# Side-chain replacements in a nanobody against a DUF551 protein

The starting design is a 122-residue nanobody that sits across strands and adjoining loops of a bacterial DUF551 domain-containing protein, using all three CDRs. All structures and binding effects described here are computed, and none has been tested experimentally.

Target sequence: MTDWQSMETAPRDGTAIQAEIPGHGSDNIIAWMSGFADINGDDCSCWVFVEDQEPPSCWTDGVCWERNEDGERSVQPTRWKPLN

Starting nanobody sequence: QVQLVESGGGLVQAGGSLRLSCAASGSISSFKVAGWYRQAPGKQRELVAVIFSRGRTQYADSVEGRSTISSDNAKNTVYLQLSSLKPEDTAVYYCNAYGILLGGGLTLQEYWGQGTQVTVSS

This is the structural model for those sequences.
């Protein structure tokens, strides 16, 4: 009943999920931060870690930026399942 | 009900300083992202400063070098120190934060304060 699902079905209402991140395992607990706009006013809605876990190094400040501090796209979660 | 409560606003002379505080009332975790916005009469609300839970900060160009955002995670409080204040800094300042509602399922939610008026006289 708790099969992995594609990120297309992941909730974007702030509900925390368990997610697989390539190179970073499958025990990641993240949630969608909606409505955040950066200093330039650009929409920066994105995944953030909600548990006290070490994020991937490319997730600047634990946030899945489209462009991280090195100008590269943060590695994206690939599948998820509900927390139970 | 969870609300953010701002304090520290008021009337100050140009060149002066203020320290704004933003504290959560109710049961939320420490902030994941928190920030300060401001809105002057007749202008759009603008981001002033933001702090992330791991300590990184960002500042609008209009206040860079004159402001410092900080947090006290044990008190679940975010501060904005403003210095070298100018009349153009006159605005309502709003606290904004993302946090987890305690006692429920893990849900990241956005919270806003009611705002605190800062008025800088020349």
């Amino acid at each position: 009943m708790t099969d992995w699902q594609s990120m297309e079905t992941a909730p974007r209402d702030g509900t925390a999920i368990q997610a697989e991140i390539p190179g970073h395992g499958s025990d990641n607990i993240i949630a969608w931060m909606s409505g955040f706009a950066d200093i330039n006013g650009d929409d920066c809605s994105c995944w953030v870690f909600v548990e006290d876990q070490e994020p991937p190094s490319c997730w600047t400040d634990g946030v899945c930026w489209e462009r991280n501090e090195d100008g590269e796209r943060s590695v994206q979660p690939t599948r998820w399942k509900p927390l139970n | 009900q969870v609300q953010l409560v701002e304090s520290g606003g008021g009337l100050v002379q140009a060149g002066g300083s203020l320290r704004l505080s933003c504290a959560a009332s109710g049961s939320i975790s420490s902030f994941k992202v928190a920030g300060w916005y401001r809105q002057a009469p007749g202008k759009q609300r603008e981001l002033v400063a933001v702090i992330f839970s791991r300590g990184r900060t960002q500042y609008a160009d209009s206040v860079e070098g004159r402001s410092t955002i900080s947090s006290d995670n044990a008190k679940n409080t975010v501060y904005l120190q403003l210095s070298s204040l100018k009349p153009e800094d006159t605005a309502v300042y709003y606290c904004n934060a993302y946090g987890i509602l305690l006692g429920g399922g893990l849900t990241l939610q956005e919270y806003w304060g009611q705002g605190t008026q800062v008025t800088v006289s020349s």

Numbering is sequential along each chain and follows no antibody scheme. Binder V33, V50, F52 and Y98 gather around target F36, while binder R56 forms salt bridges with target D61 and E69. In CDR3, L106 and L108 make backbone-to-backbone hydrogen bonds with target A16 and G14, respectively. Each trial modifies the reference, meaning the best design so far.

## Trial 1. S30F, K32P and L106P

S30F, K32P and L106P, placed in the starting design, shift predicted binding favorably. In CDR1, F30 reaches target V50, E51 and D52, where serine had no steady contact. P32 rests on target V48, giving up lysine's packing and hydrogen bond at target V50. In CDR3, P106 trades packing on target A16 and E51 for L83 but keeps the A16 backbone bond. The added aromatic surface may help, although no replacement is isolated. All three are carried forward.

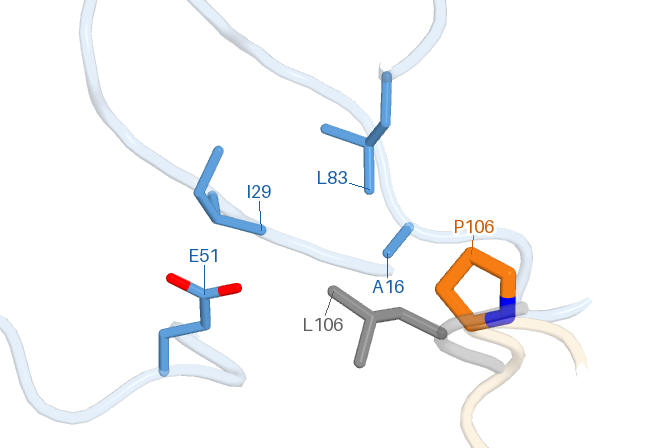
L106P beside target A16, I29, E51 and L83, with the old side chain gray, the new one orange and target residues blue. The close-ups each come from a single predicted structure, whose polar contacts are dashed; only those that persist from model to model count as bonds in the text.

## Trial 2. Y98I and L108K

Y98I with L108K gives a large predicted loss in affinity, and the reference stands. These CDR3 residues ordinarily share target M33, with Y98 also hydrogen-bonding to the target backbone at S34 and F36. The variant cannot be placed reliably, so its contacts are unknown. Losing the hydroxyl and bringing charge to a nonpolar patch are both plausible costs.

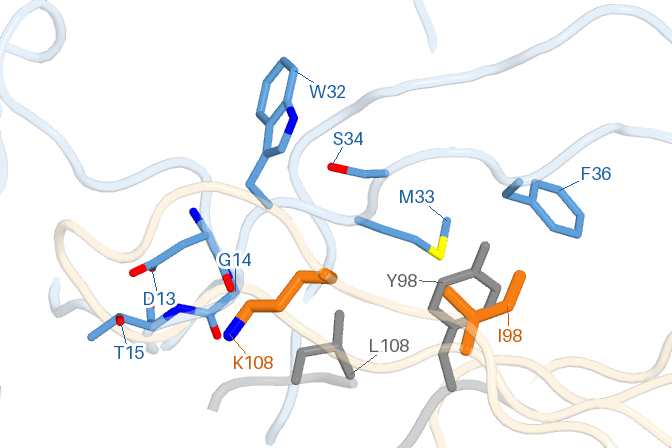
L108K and Y98I laid onto the reference pose, near target G14, M33, S34 and F36.

## Trial 3. F52K

In this binder, F52K sharply reduces modeled binding and is discarded. The CDR2 phenylalanine lies against target F36, D61, V63 and W65, whereas lysine retains only D61, forming a salt bridge. The charge pair apparently cannot repay the lost hydrophobic packing.

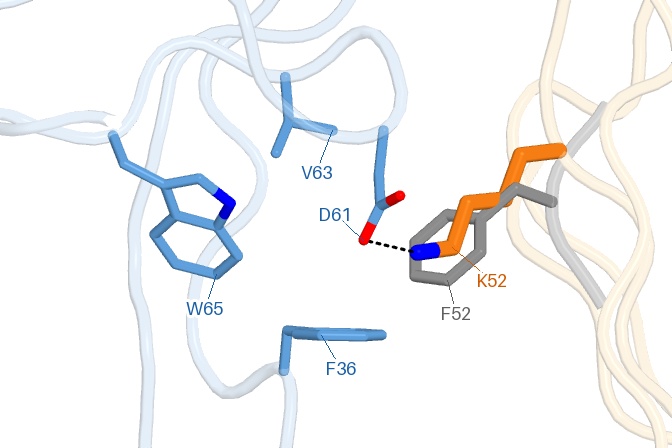
F52K among target F36, D61, V63 and W65.

## Trial 4. P32E, R54Y and Y98L

The main point about P32E, R54Y and Y98L is that together they are expected to weaken the interaction greatly. In the reference, P32 touches target V48, R54 in CDR2 meets target P55 and D61, and Y98 covers target M33 and F36. No dependable pose emerges, and with every CDR altered, the loss cannot be apportioned. None is kept.

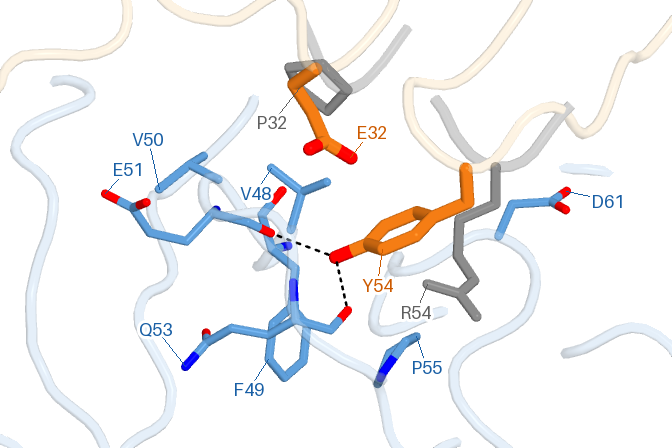
R54Y and P32E with target V48, V50, P55 and D61.

## Trial 5. F30Q and Y98T

The computed outcome of F30Q with Y98T is a strongly destabilized complex, so both are dropped. The pair removes the rings lying on target V50 to D52 and on target M33 and F36. Smaller polar groups may cover these surfaces poorly, but the variant's placement is too uncertain to tell.

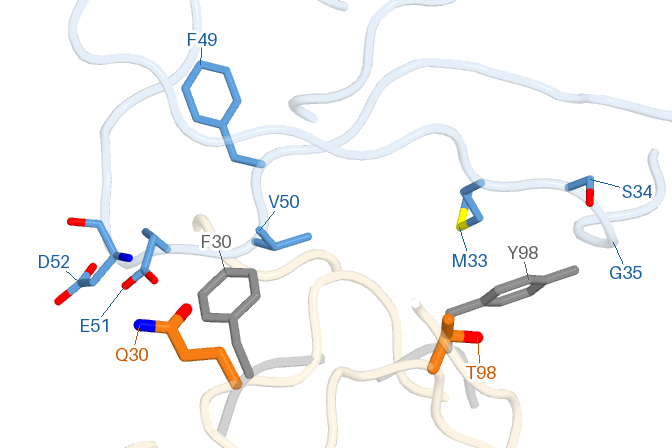
F30Q and Y98T with target M33, S34, V50, E51 and D52.

## Trial 6. F31I

F31I, when placed in the reference, shifts predicted binding favorably and is carried forward. Neither side chain at this CDR1 position touches the target steadily, and binder T107 loses contact with target T15. The contacts do not explain the gain.

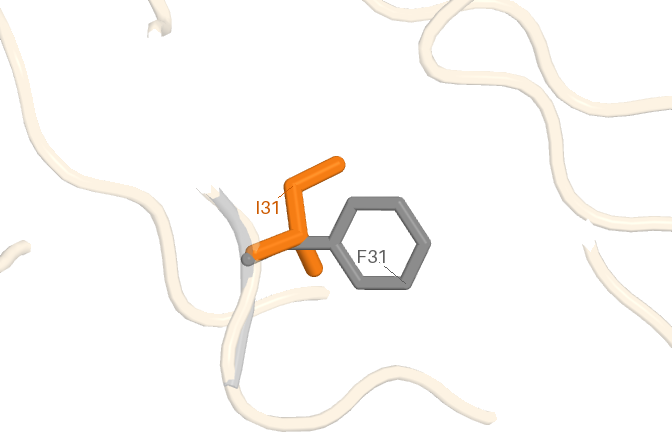
F31I, with no target residue close enough to be drawn.

## Trial 7. L108I

For L108I, the prediction is a large loss in affinity. Isoleucine preserves the backbone bond to target G14 and packing on G14 and A31, but misses target M33 and V50. Branching nearer the backbone probably makes it a poorer fit despite similar hydrophobicity. The reference keeps leucine.

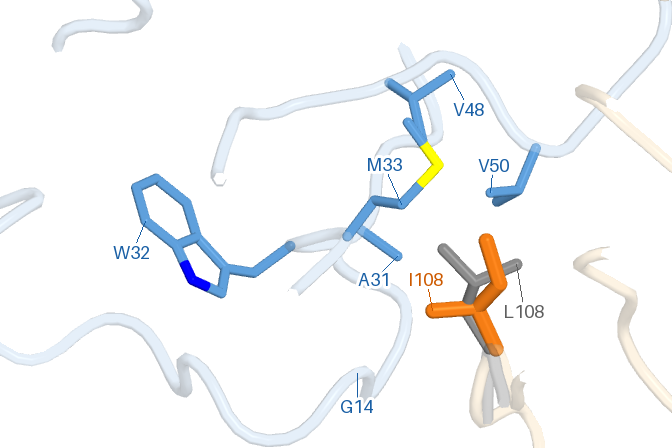
L108I near target G14, A31, M33 and V50.

## Trial 8. F30N and F52W

In this binder, F30N and F52W together boost modeled binding. N30 gives up target D52 but keeps V50 and E51 and adds a hydrogen bond to the target F49 backbone. W52 retains phenylalanine's partners and extends to target M33 and C44. Binder S29, S53 and R54 also gain hydrogen bonds to the target backbone at V50, D61 and P55, respectively. Fuller hydrophobic packing and added polar bonds could both contribute. This variant becomes the reference.

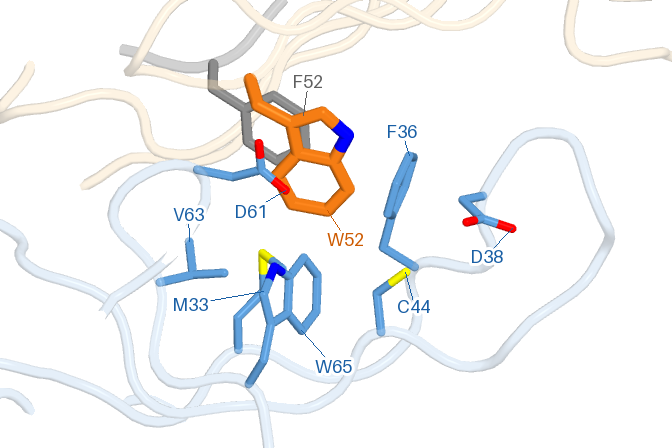
F52W among target M33, F36, C44, D61, V63 and W65.

## Trial 9. R54Y, Q58K and L108Y

Taken together, R54Y, Q58K and L108Y are predicted to weaken the interaction severely, and none is retained. In the reference CDR2, R54 pairs with target E54 and bonds to the target backbone at P55, P56 and W59, while Q58 hydrogen-bonds to target D38. The variant has no trustworthy pose. Tyrosine cannot reproduce arginine's charged network, and Y108 may crowd target A31 and M33.

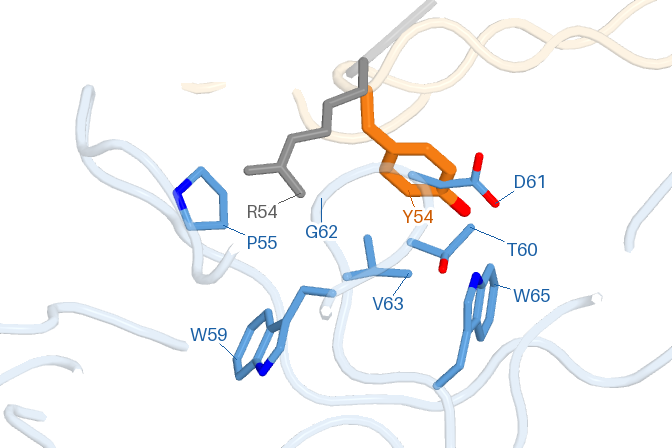
R54Y laid onto the reference pose, near target P55, W59, D61 and G62.

## Trial 10. S29M and P32Y

The expected outcome of S29M with P32Y is a much less stable complex. M29 loses serine's hydrogen bond to the target V50 backbone. Y32 bonds there instead of resting on target V48, and binder N30 loses its contacts. The bulkier residues may displace CDR1, and the reference is unchanged.

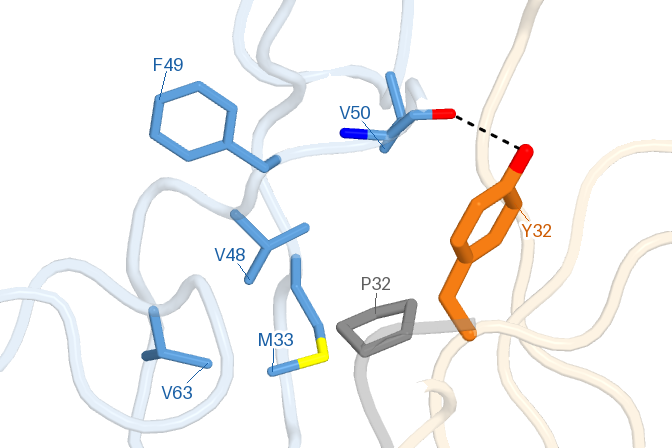
P32Y near target V48, F49 and V50.

## Trial 11. P32R, R54K and Q58N

P32R, R54K and Q58N, placed in the reference, shift computed binding very unfavorably and are rejected. R32 exchanges packing on target V48 for a bond to the F49 backbone, while binder S29 and N30 lose their hydrogen bonds. K54 only grazes target P55 and D61, and the shorter N58 keeps target I39 but loses D38. Positive charge alone seems insufficient to preserve arginine's network, though any of the three could drive the loss.

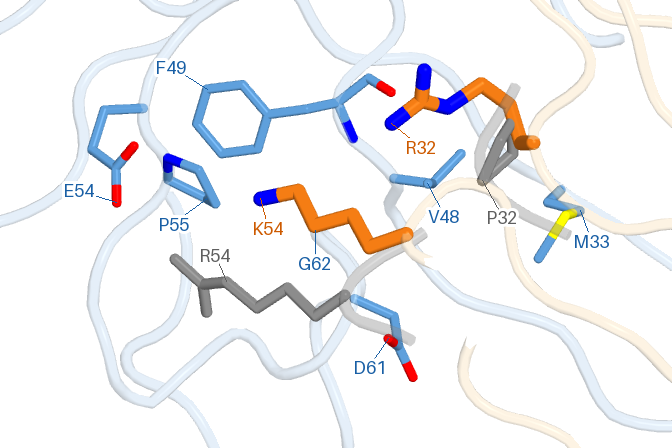
R54K and P32R with target V48, F49, E54, P55 and D61.

## Trial 12. R54K and Y98G

R54K with Y98G reads as a large loss in predicted affinity, and neither is kept. The pair removes both the guanidinium group that engages the target loop around P55 and the ring against target M33 and F36. Either could matter, and no reliable pose distinguishes them.

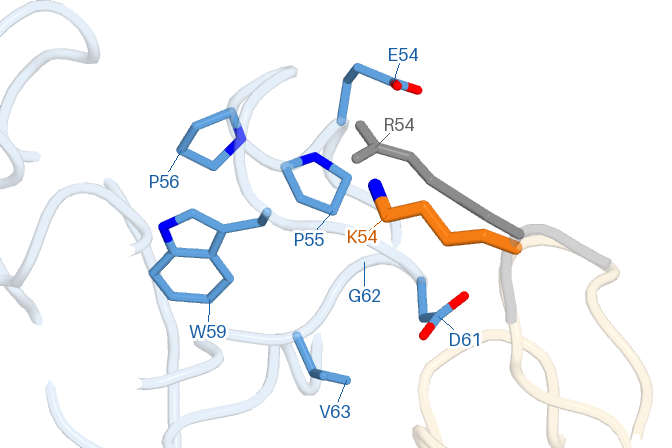
R54K laid onto the reference pose, near target E54, P55, P56 and W59.

## Trial 13. V50L and S53G

In this binder, the CDR2 replacements V50L and S53G greatly reduce modeled binding. L50 keeps target F36 and adds D38, while G53 loses serine's bond to the target D61 backbone. Binder W52 also loses target M33, and Y98 its bond to target F36, suggesting that leucine may crowd its neighbors or glycine may loosen the loop. The reference stands.

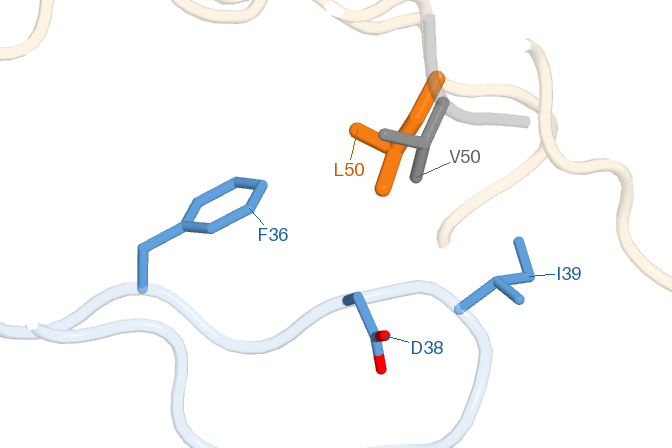
Binder V50L beside target F36, D38 and I39.

## Trial 14. S29T, P32V and Q58V

The combined effect of S29T, P32V and Q58V is a weaker predicted interaction, so they are dropped. V32 still touches target V48, but T29 loses the bond to target V50, and binder N30 disengages. V58 retains target I39 but cannot replace glutamine's bond to D38. The lost hydrogen bonds are a plausible cause.

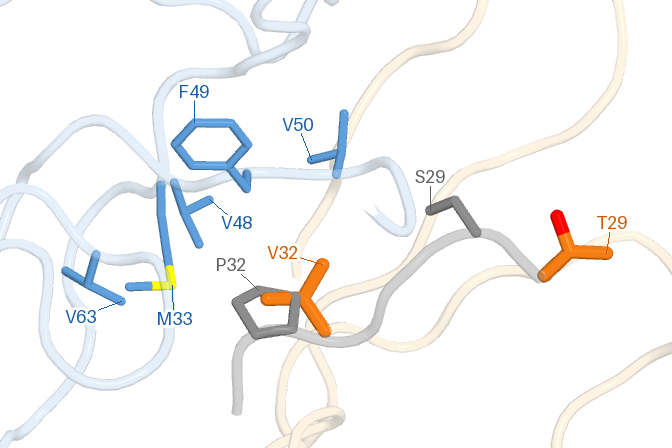
P32V and S29T near target V48, F49 and V50.

## Trial 15. N30S

The computed outcome of N30S is a less stable complex. Serine bonds to the target backbone at V50 instead of F49 and loses target E51, while binder S29 loses its own bond to target V50. Asparagine's longer amide apparently lets both neighbors bond at once, and it stays.

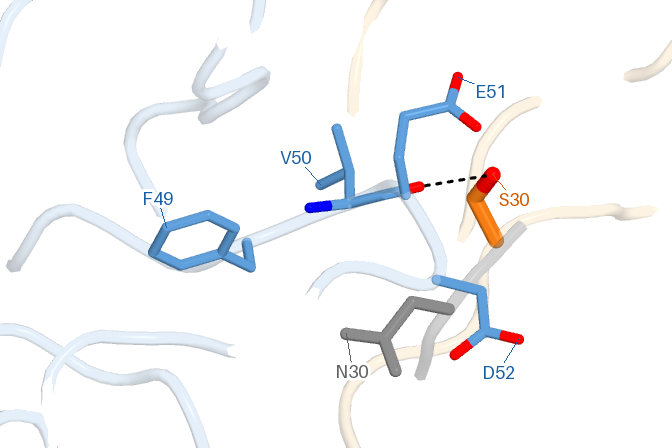
N30S beside target F49, V50, E51 and D52.

## Trial 16. Y98E and T107G

Y98E and T107G, placed in the reference, shift predicted binding very unfavorably and are discarded. Glutamate brings charge to the site facing target M33 and F36, and glycine removes a CDR3 side chain next to target G14. Both are plausible costs, but the variant's pose is unresolved.

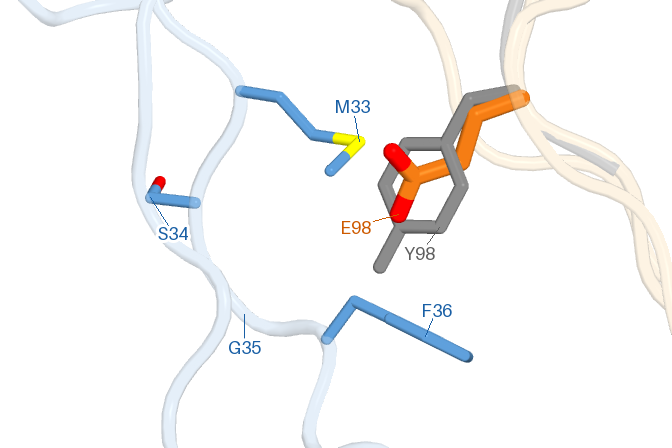
Y98E laid onto the reference pose, near target M33, S34, G35 and F36.

## Trial 17. N30R

For N30R, the expectation is a large loss in affinity. Arginine keeps target V50 and E51 and forms a salt bridge with the latter, but forfeits the F49 backbone bond. Binder S29 and S53 also lose their hydrogen bonds. An added charge pair again seems a poor exchange for close fit, and N30 remains.

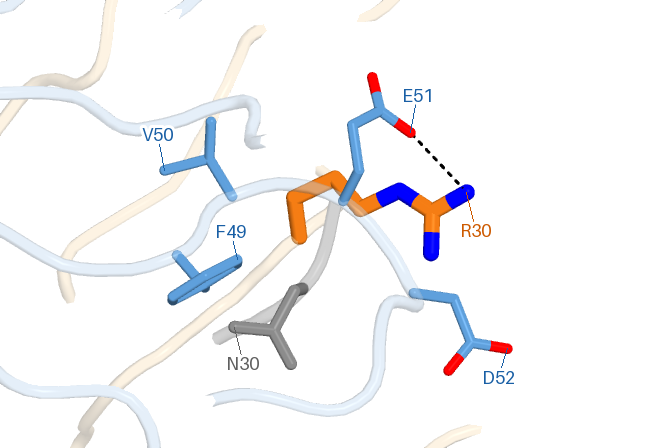
N30R beside target F49, V50, E51 and D52.

## The resulting design

The best design comes from trial 8 and carries S30N, F31I, K32P, F52W and L106P. It is predicted to bind far better than the starting design, with a confidently modeled interface.

Final sequence: QVQLVESGGGLVQAGGSLRLSCAASGSISNIPVAGWYRQAPGKQRELVAVIWSRGRTQYADSVEGRSTISSDNAKNTVYLQLSSLKPEDTAVYYCNAYGILLGGGPTLQEYWGQGTQVTVSS

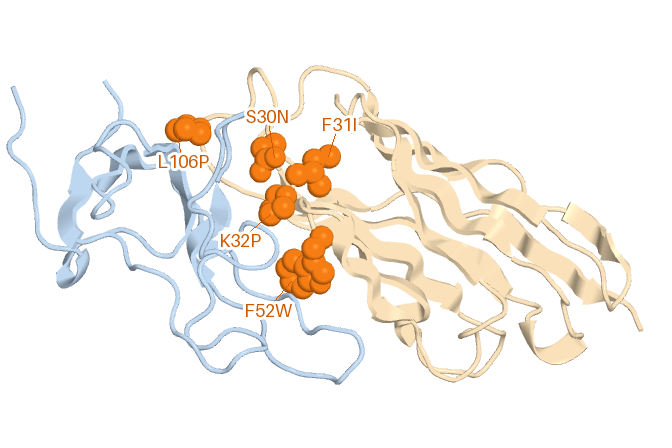
The whole final complex, with the target pale blue, the binder pale orange and side chains that differ from the start as orange spheres.

## What this target wants from a binder

The predictions favor well-fitted hydrophobic side chains around target M33 and F36: an aromatic at binder position 52, tryptophan in the best design, and leucine at 108. Binder Y98 also appears important, since every variant lacking it has no reliable pose, although it is never replaced alone.

Around this core, the predictions favor hydrogen bonds to the target backbone. The evidence is most direct for binder N30, while support for S29, S53 and R54 comes from combined replacements, as does that for Q58 at target D38. The clearest changes to avoid are lysine at binder position 52, isoleucine at 108, and serine or arginine at 30. Although this face of the target is acidic, the predictions disfavor gaining a salt bridge at the expense of aromatic packing or bonds to its backbone.